Recognition of a Mycolicibacterium GIY-YIG nuclease family protein by a nanobody

A surface that mixes acidic and nonpolar side chains poses a problem for a binder, because nonpolar groups gain from shedding water while carboxylates pay for it. The target here, a GIY-YIG nuclease family protein from Mycolicibacterium, presented such a site, with a helical stretch of acidic and aliphatic residues beside strands bearing tryptophans.

Target sequence: MKWEQFTTLEAAAKFAPTSPGVYAIGTVSRLHGLPISTSWAYIGMAKNLRQRIAQHLPNSEFNKMLRAWIHANHAVVEIWTKKLTSADEADALETLMIGELNPIFNTMKRTNLGKKDDNEQS

Starting nanobody: QVQLVESGGGSVQAGGSLRLSCAASGVIDSIGLLGWFRQAPGKQREFVAAIIIPIGSTYYADSVKGRFTITRDNAKNTMYLQMDSLKPEDTAVYYCNAISLFFIIFPQGYWGQGTQVTVSS

The two are predicted to dock like this:
């Protein structure tokens, strides 16, 4: 049930769990150390979180706008991960979070709420 | 802030059916997902099914697809799990789960107390 934080994409790509789960890439605004708001650039799920997060590294990321955003925000970006029990659980949670949080660079699943999609990347 | 109460568990012979209920109360306007998990003795808790609110998208573990159906009664804030063609390997404690998205941090998970399902061969 715990979200884990990484302060760099490199650290997340090396140390995130190899389990199924959900991750979020974005920024967190804090007041006196307490989180008060979030801004999410991308939300994803995977059968292997570590492997999937590594695909967002600059040499691997195909989404040009997400890559540019990560580069511009590297000093303040946070990567949050949640280990889950299965890919089906991760798919459900990702679908909820994309639909409710409307992350900037996700284009899938915001239009597919109400449908099951077996084509997601792991 | 969210309370979940399961009911409908019991014992049944293989091939039989049961219907579980989960009633949600408290601060329920922010619930975005209702789900079922199960835990057999000596095993980890595993995902069974979920439904996204309000859109109604459903998700199932492979082991239950085609046999279990998750539904929701919008008027009563109650979720159901219809379990058909039950097998001995479905024997477990079944837990209702709710995921709430409210403003600041991350999805909050809430759990019921669990209801026992026993399927004898």
């Amino acid at each position: 049930m715990k979200w884990e934080q990484f302060t760099t994409l490199e650290a997340a790509a090396k140390f995130a769990p190899t389990s199924p789960g959900v991750y979020a890439i974005g920024t967190v605004s804090r007041l006196h150390g307490l989180p008060i708001s979030t801004s999410w650039a991308y939300i994803g799920m995977a059968k292997n979180l570590r492997q999937r997060i590594a695909q967002h590294l600059p040499n691997s990321e195909f989404n040009k706008m997400l890559r540019a955003w990560i580069h511009a925000n590297h000093a303040v970006v946070e990567i949050w991960t949640k280990k889950l029990t299965s890919a089906d659980e991760a798919d459900a949670l990702e679908t909820l979070m994309i639909g409710e949080l409307n992350p900037i660079f996700n284009t899938m699943k915001r239009t597919n709420l109400g449908k099951k999609d077996d084509n997601e990347q792991s | 802030q969210v309370q979940l109460v399961e009911s409908g568990g019991g014992s049944v012979q293989a091939g039989g059916s049961l219907r579980l209920s989960c009633a949600a109360s408290g601060v329920i306007d922010s619930i975005g997902l209702l789900g079922w998990f199960r835990q057999a003795p000596g095993k980890q808790r595993e995902f069974v099914a979920a439904i996204i609110i309000p859109i109604g998208s459903t998700y199932y573990a492979d082991s239950v697809k085609g046999r279990f159906t998750i539904t929701r009664d919008n008027a009563k804030n109650t979720m159901y799990l219809q379990m058909d063609s039950l097998k001995p390997e479905d024997t477990a404690v079944y837990y209702c789960n709710a995921i709430s998205l409210f403003f600041i941090i991350f999805p909050q998970g809430y759990w019921g107390q669990g209801t026992q399902v026993t399927v004898s061969s």

All structures and judgments of binding below came from computation, not from experiment. Residues are numbered sequentially along each chain, without an antibody numbering scheme. A script made each mutant from the parent sequence, meaning the best design up to that point.

The first mutant changed Ile105 to Leu and Pro107 to Phe in CDR3, the binder's third recognition loop, and came out ahead in the prediction. The starting nanobody could not be placed reliably on the target. In the mutant, Leu105 lay against target Trp40 and Trp80 on the strands, and Phe107 against helical Leu96 and Met97. Spanning these nonpolar patches plausibly anchored the loop, although neither substitution could be credited alone. Both were carried forward.

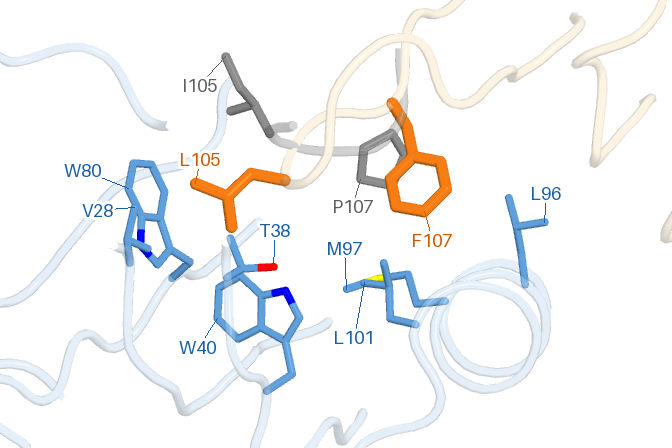
Binder Ile105 to Leu and Pro107 to Phe, with old side chains gray, new ones orange, and target residues including Trp40, Trp80, Leu96 and Met97 blue. Only one of the repeated predictions is pictured each time, with dashes for its possible hydrogen bonds; the description keeps to bonds found in a majority of the models.

Changing binder Leu101 to Phe, also in CDR3, gave a large predicted gain. The leucine had only grazed target Glu100, whereas the phenylalanine rested on both Glu100 and the target's own Leu101. The nanobody shifted, bringing its Leu33 onto target Leu96 and taking its Phe103 off target Pro35. A broad, flat ring probably covered this part of the helix better than a branched chain. This mutant became the parent sequence.

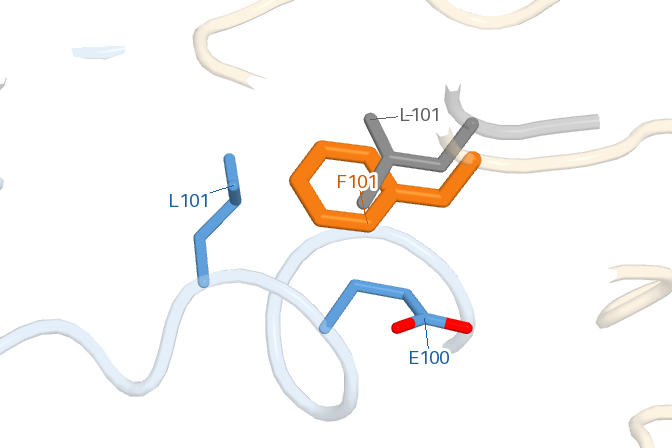
Binder Leu101 to Phe beside target Glu100 and Leu101.

Tyr59 to Val in CDR2, combined with Ile104 to Leu in CDR3, was predicted to be severely damaging and was not kept. Binder Tyr59 had covered target Asp91, Ala92 and Thr95 and hydrogen bonded to Thr95, while Ile104 had fitted against target Pro35, Ile36 and Thr38. The mutant had no dependable binding geometry. Valine lacks the reach and hydroxyl of tyrosine, and leucine branches differently from isoleucine, so either change could have contributed.

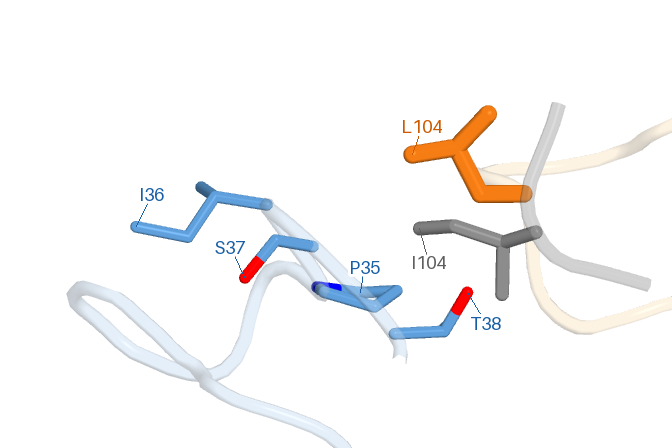
Binder Ile104 to Leu with target Pro35, Ile36, Ser37 and Thr38.

A mutant with Ile52 to Tyr in CDR2 and Leu105 to Trp in CDR3 came out far behind in the prediction. In the parent sequence, Ile52 touched target Thr95, and Leu105 sat among target Trp3, Trp40 and Trp80, with a backbone hydrogen bond to Trp3. No convincing complex emerged with the larger rings, perhaps because one or both crowded a space already filled. The pair was discarded.

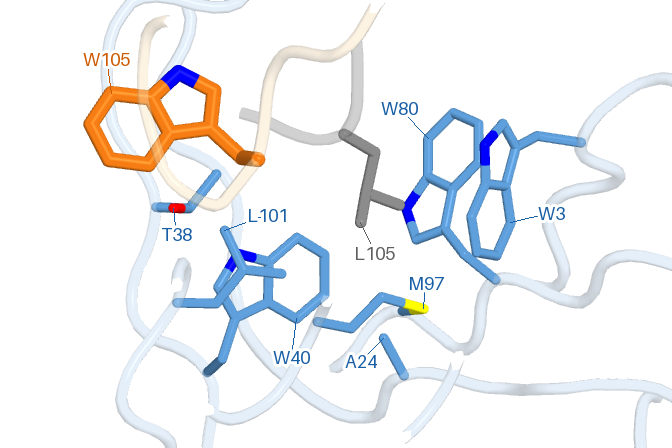
Binder Leu105 to Trp, overlaid on the parent pose, among target residues including Trp3, Trp40 and Trp80.

On its own, binder Ile104 to His was predicted to be strongly deleterious. Histidine gave up the isoleucine's fit against target Pro35, Ile36 and Thr38 and merely brushed target Thr38 and Leu101. As the nanobody moved, its Leu105 picked up Thr38 but lost Trp80 and Trp3, including the backbone hydrogen bond. A polar ring seemed ill suited to this largely nonpolar strand, and the disturbance reached the neighboring residue. Isoleucine was retained.

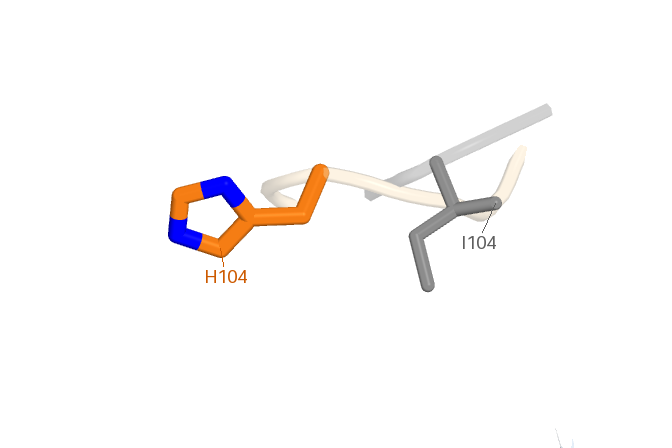
Binder Ile104 to His, with the parent overlaid on the mutant's pose and no target residue near enough to draw.

The adjacent CDR2 substitutions Ile51 to Leu and Ile52 to Leu produced a large predicted loss and were dropped. Ile51 had made no persistent contact, while Ile52 had leaned on target Thr95, and the mutant could not be positioned with confidence. The contacts did little to explain so large an effect. Isoleucine branches closer to the backbone than leucine does, which may have mattered for the shape of the loop.

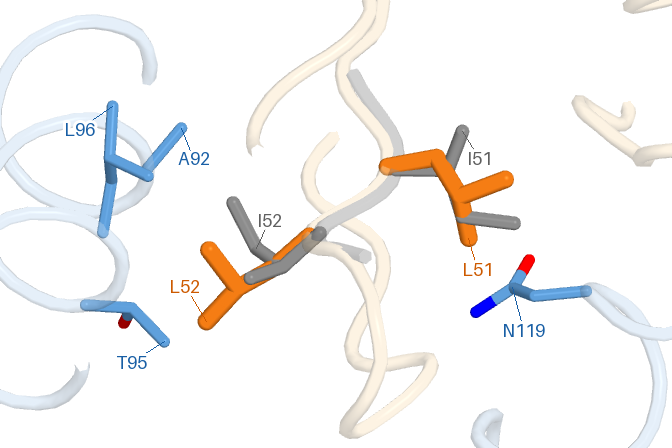
Binder Ile51 to Leu and Ile52 to Leu, overlaid on the parent pose, near target Ala92, Thr95 and Leu96.

Asp29 to Ser in CDR1, together with Ile104 to Gly in CDR3, was expected to hurt greatly. Asp29 had no regular partner on the target, but glycine removed the whole side chain that had met target Pro35, Ile36 and Thr38, and no reliable complex remained. The contacts pointed to position 104, although this pair could not establish the cause. The parent sequence stood.

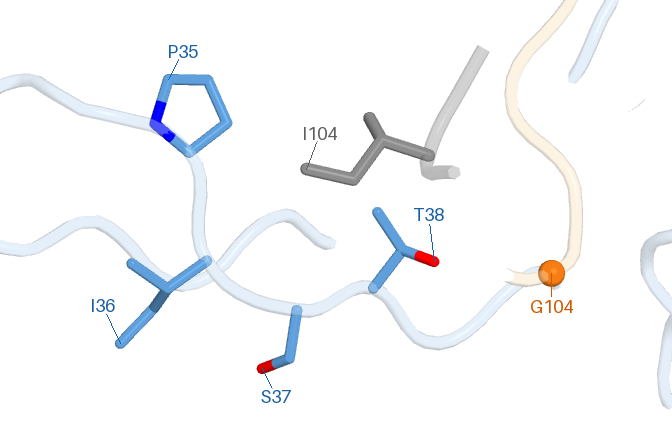
Binder Ile104 to Gly, overlaid on the parent pose, beside target Pro35 through Thr38.

Gly56 to Ser in the binder's CDR2 was predicted to be neutral. Neither residue held a lasting contact with the target, so there was apparently room for a small polar group but nothing for it to gain. The substitution was not carried forward.

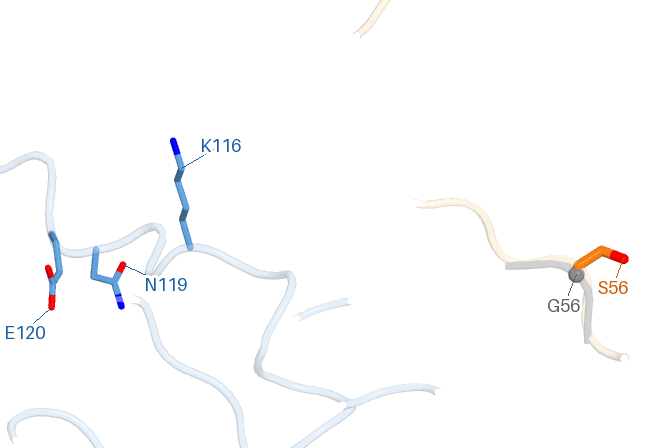
Binder Gly56 to Ser with target Lys116, Asn119 and Glu120.

The single substitution of binder Tyr59 to Leu brought a large predicted loss. Without the ring across target Asp91, Ala92 and Thr95 and the hydrogen bond to Thr95, the nanobody had no well-defined placement. Nonpolar character alone appeared insufficient, in keeping with the earlier mutant carrying valine here, although the roles of ring and hydroxyl were not separated. Tyrosine stayed.

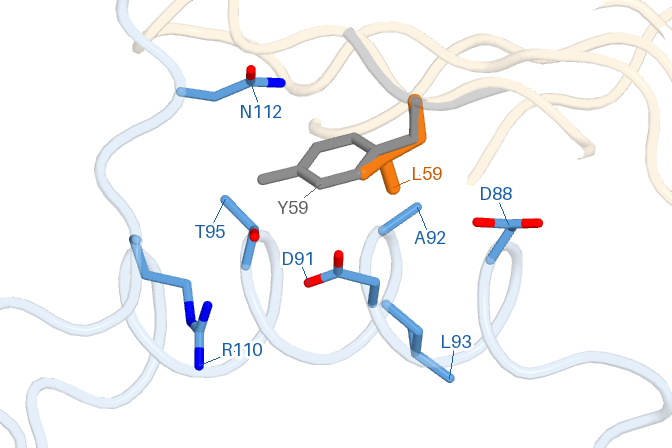
Binder Tyr59 to Leu, overlaid on the parent pose, with target residues including Asp91, Ala92 and Thr95.

Combining Ile55 to Trp in CDR2 with Phe107 to Glu in CDR3 was predicted to be highly damaging. Phe107 had covered target Leu96, Met97, Glu100 and Leu101. Glutamate instead hydrogen bonded to target Trp3 and formed a salt bridge with Lys82. Binder Trp55 reached target Leu96 and Gly99, where isoleucine had only skimmed Thr95. The shifted nanobody gained other contacts, but its Leu33 and Ile99 left Leu96 and its Ile104 left Pro35. The new interactions apparently could not replace the original nonpolar fit, and neither substitution was kept.

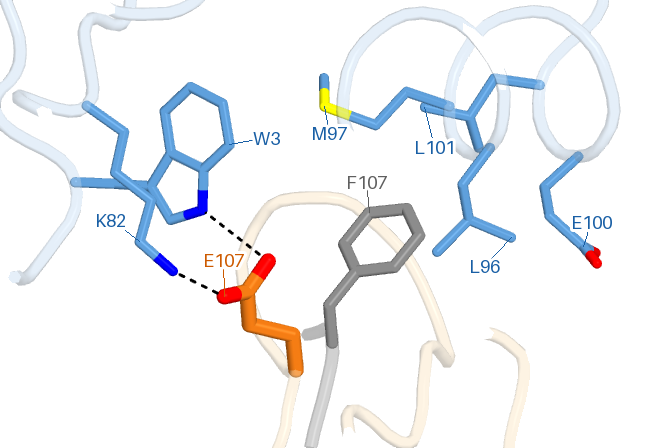
Binder Phe107 to Glu with target Trp3, Lys82, Leu96, Met97, Glu100 and Leu101.

With Thr58 to Phe in CDR2 and Phe101 to Ser in CDR3, the nanobody fell far behind in the prediction. Position 58, previously without a steady partner, gained a backbone hydrogen bond to target Asn112. Ser101 still met target Glu100 but no longer reached Leu101. Elsewhere, binder Leu33 lost target Leu96, Ile104 lost Ile36, and Leu105 lost its hydrogen bond to Trp3. Removing the ring at 101 may have loosened the wider interface, though Phe58 could have shared the blame. Both were set aside.

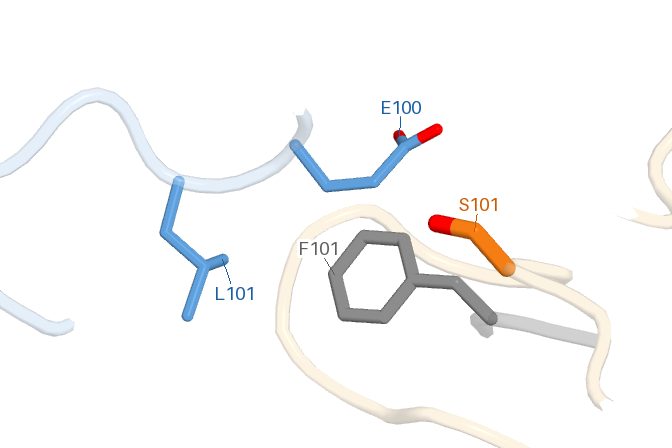
Binder Phe101 to Ser next to target Glu100 and Leu101.

Binder Ile104 to Gly, now made alone, was predicted to be strongly deleterious and was rejected. With no side chain to lay against target Pro35, Ile36 and Thr38, the nanobody again lacked a credible bound arrangement. This substitution was therefore enough to account for the earlier loss alongside Asp29 to Ser. Lost packing and a more flexible loop were both plausible causes.

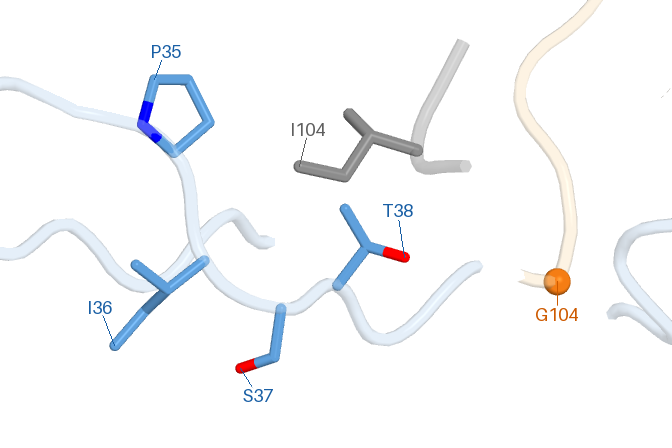
Binder Ile104 to Gly as a single substitution, overlaid on the parent pose, with target Pro35 through Thr38.

Ile99 to Asp in the binder's CDR3 was expected to hurt severely. Isoleucine had rested on target Leu96, as had binder Leu33 and Phe107, and the mutant yielded no trustworthy complex. A carboxylate in this cluster would probably have had to shed water without finding a compensating partner. The parent sequence was unchanged.

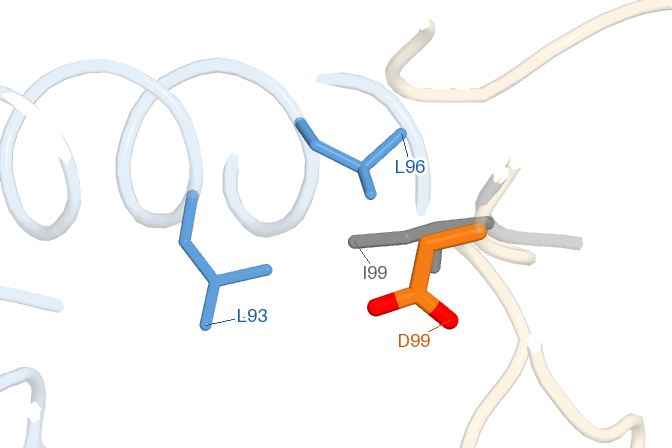
Binder Ile99 to Asp, overlaid on the parent pose, near target Leu93 and Leu96.

Binder Phe101 to His was predicted to be tolerated, leaving the mutant about level with the parent sequence. Histidine preserved the packing against target Glu100 and Leu101 and added a hydrogen bond to Glu100. Set beside leucine and serine at this position, it suggested that a flat ring mattered more than hydrophobicity. The extra bond brought no clear advantage, perhaps because it replaced bonds to water, and phenylalanine remained.

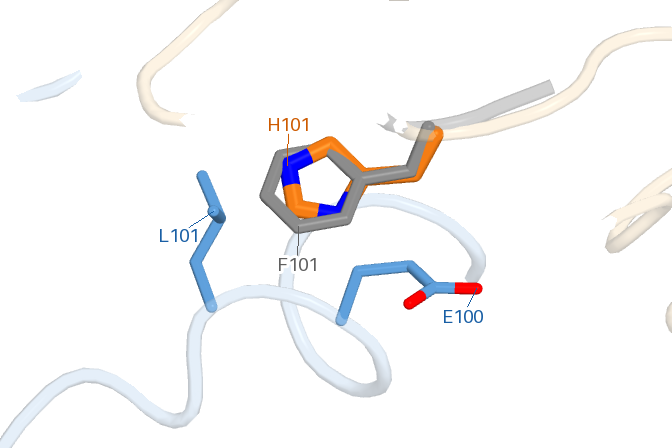
Binder Phe101 to His alongside target Glu100 and Leu101.

Ile51 to Tyr with Gly56 to Asn, both in CDR2, came out behind in the prediction and was not adopted. Neither position engaged the target consistently before or after. The nanobody nevertheless moved, settling its Ile52 on target Leu96 and its Ile55 on Thr95. These added contacts did not explain the loss, which may have arisen indirectly through loop conformation.

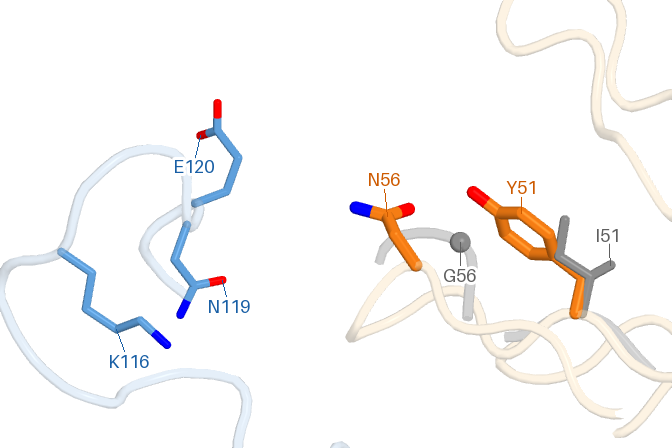
Binder Ile51 to Tyr and Gly56 to Asn with target Lys116, Asn119 and Glu120.

For binder Thr58 to Glu in CDR2, the predicted effect was neutral. Glutamate, like threonine, found no stable partner on the target, and its charge presumably stayed in water. Threonine was kept.

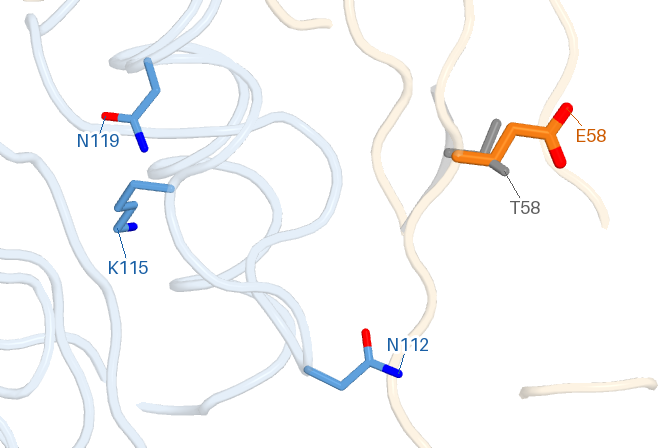
Binder Thr58 to Glu with target Asn112, Lys115 and Asn119.

The best design overall was the second mutant, carrying Leu101 to Phe, Ile105 to Leu and Pro107 to Phe. It came out far ahead of the starting nanobody in the prediction, although its interface was modelled with only moderate confidence.

Final sequence: QVQLVESGGGSVQAGGSLRLSCAASGVIDSIGLLGWFRQAPGKQREFVAAIIIPIGSTYYADSVKGRFTITRDNAKNTMYLQMDSLKPEDTAVYYCNAISFFFILFFQGYWGQGTQVTVSS

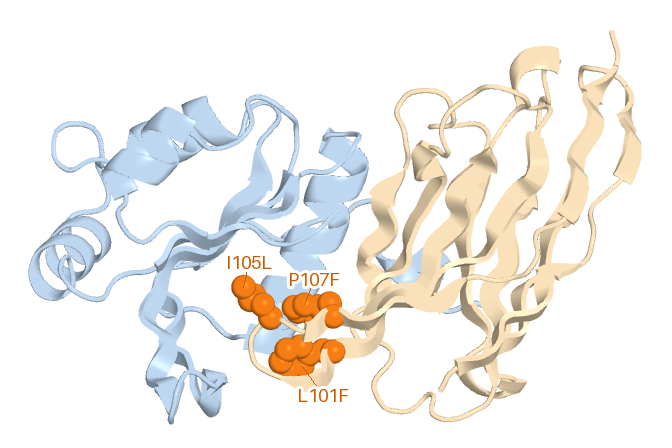
The whole final complex, with the target pale blue, the binder pale orange, and the substituted Phe101, Leu105 and Phe107 side chains as orange spheres.

The predictions favored a binder whose CDR3 covered the nonpolar surfaces of both helix and strands. On the helix, this meant a flat ring, Phe or His, at binder position 101 against target Glu100 and Leu101, with binder Phe107, Ile99 and Leu33 gathered around target Leu96. On the strands, it meant the aliphatic Ile104 against target Pro35, Ile36 and Thr38, and Leu105 among the target's tryptophans. The preferences at 105 and 107 rested only on paired substitutions. In CDR2, Tyr59 supplied a ring and a hydrogen bond at target Thr95, with Ile52 packed alongside. The framework met the acidic end of the helix through Phe37, Phe47 and a salt bridge from Lys65 to target Asp88. Binder Asp62 made a backbone hydrogen bond to Asp88 but also brought a like charge close, and none of these framework positions was varied.

The predictions disfavored aspartate at binder position 99, glycine or histidine at 104, and leucine in place of the ring at 59 or 101. Both mutants that altered Ile51 also lost ground, each with a second substitution, so a lack of contact was no assurance of safety. Ser56 and Glu58 were tolerated without benefit, and no mutant that gave up the established nonpolar packing was rescued by a new hydrogen bond or salt bridge.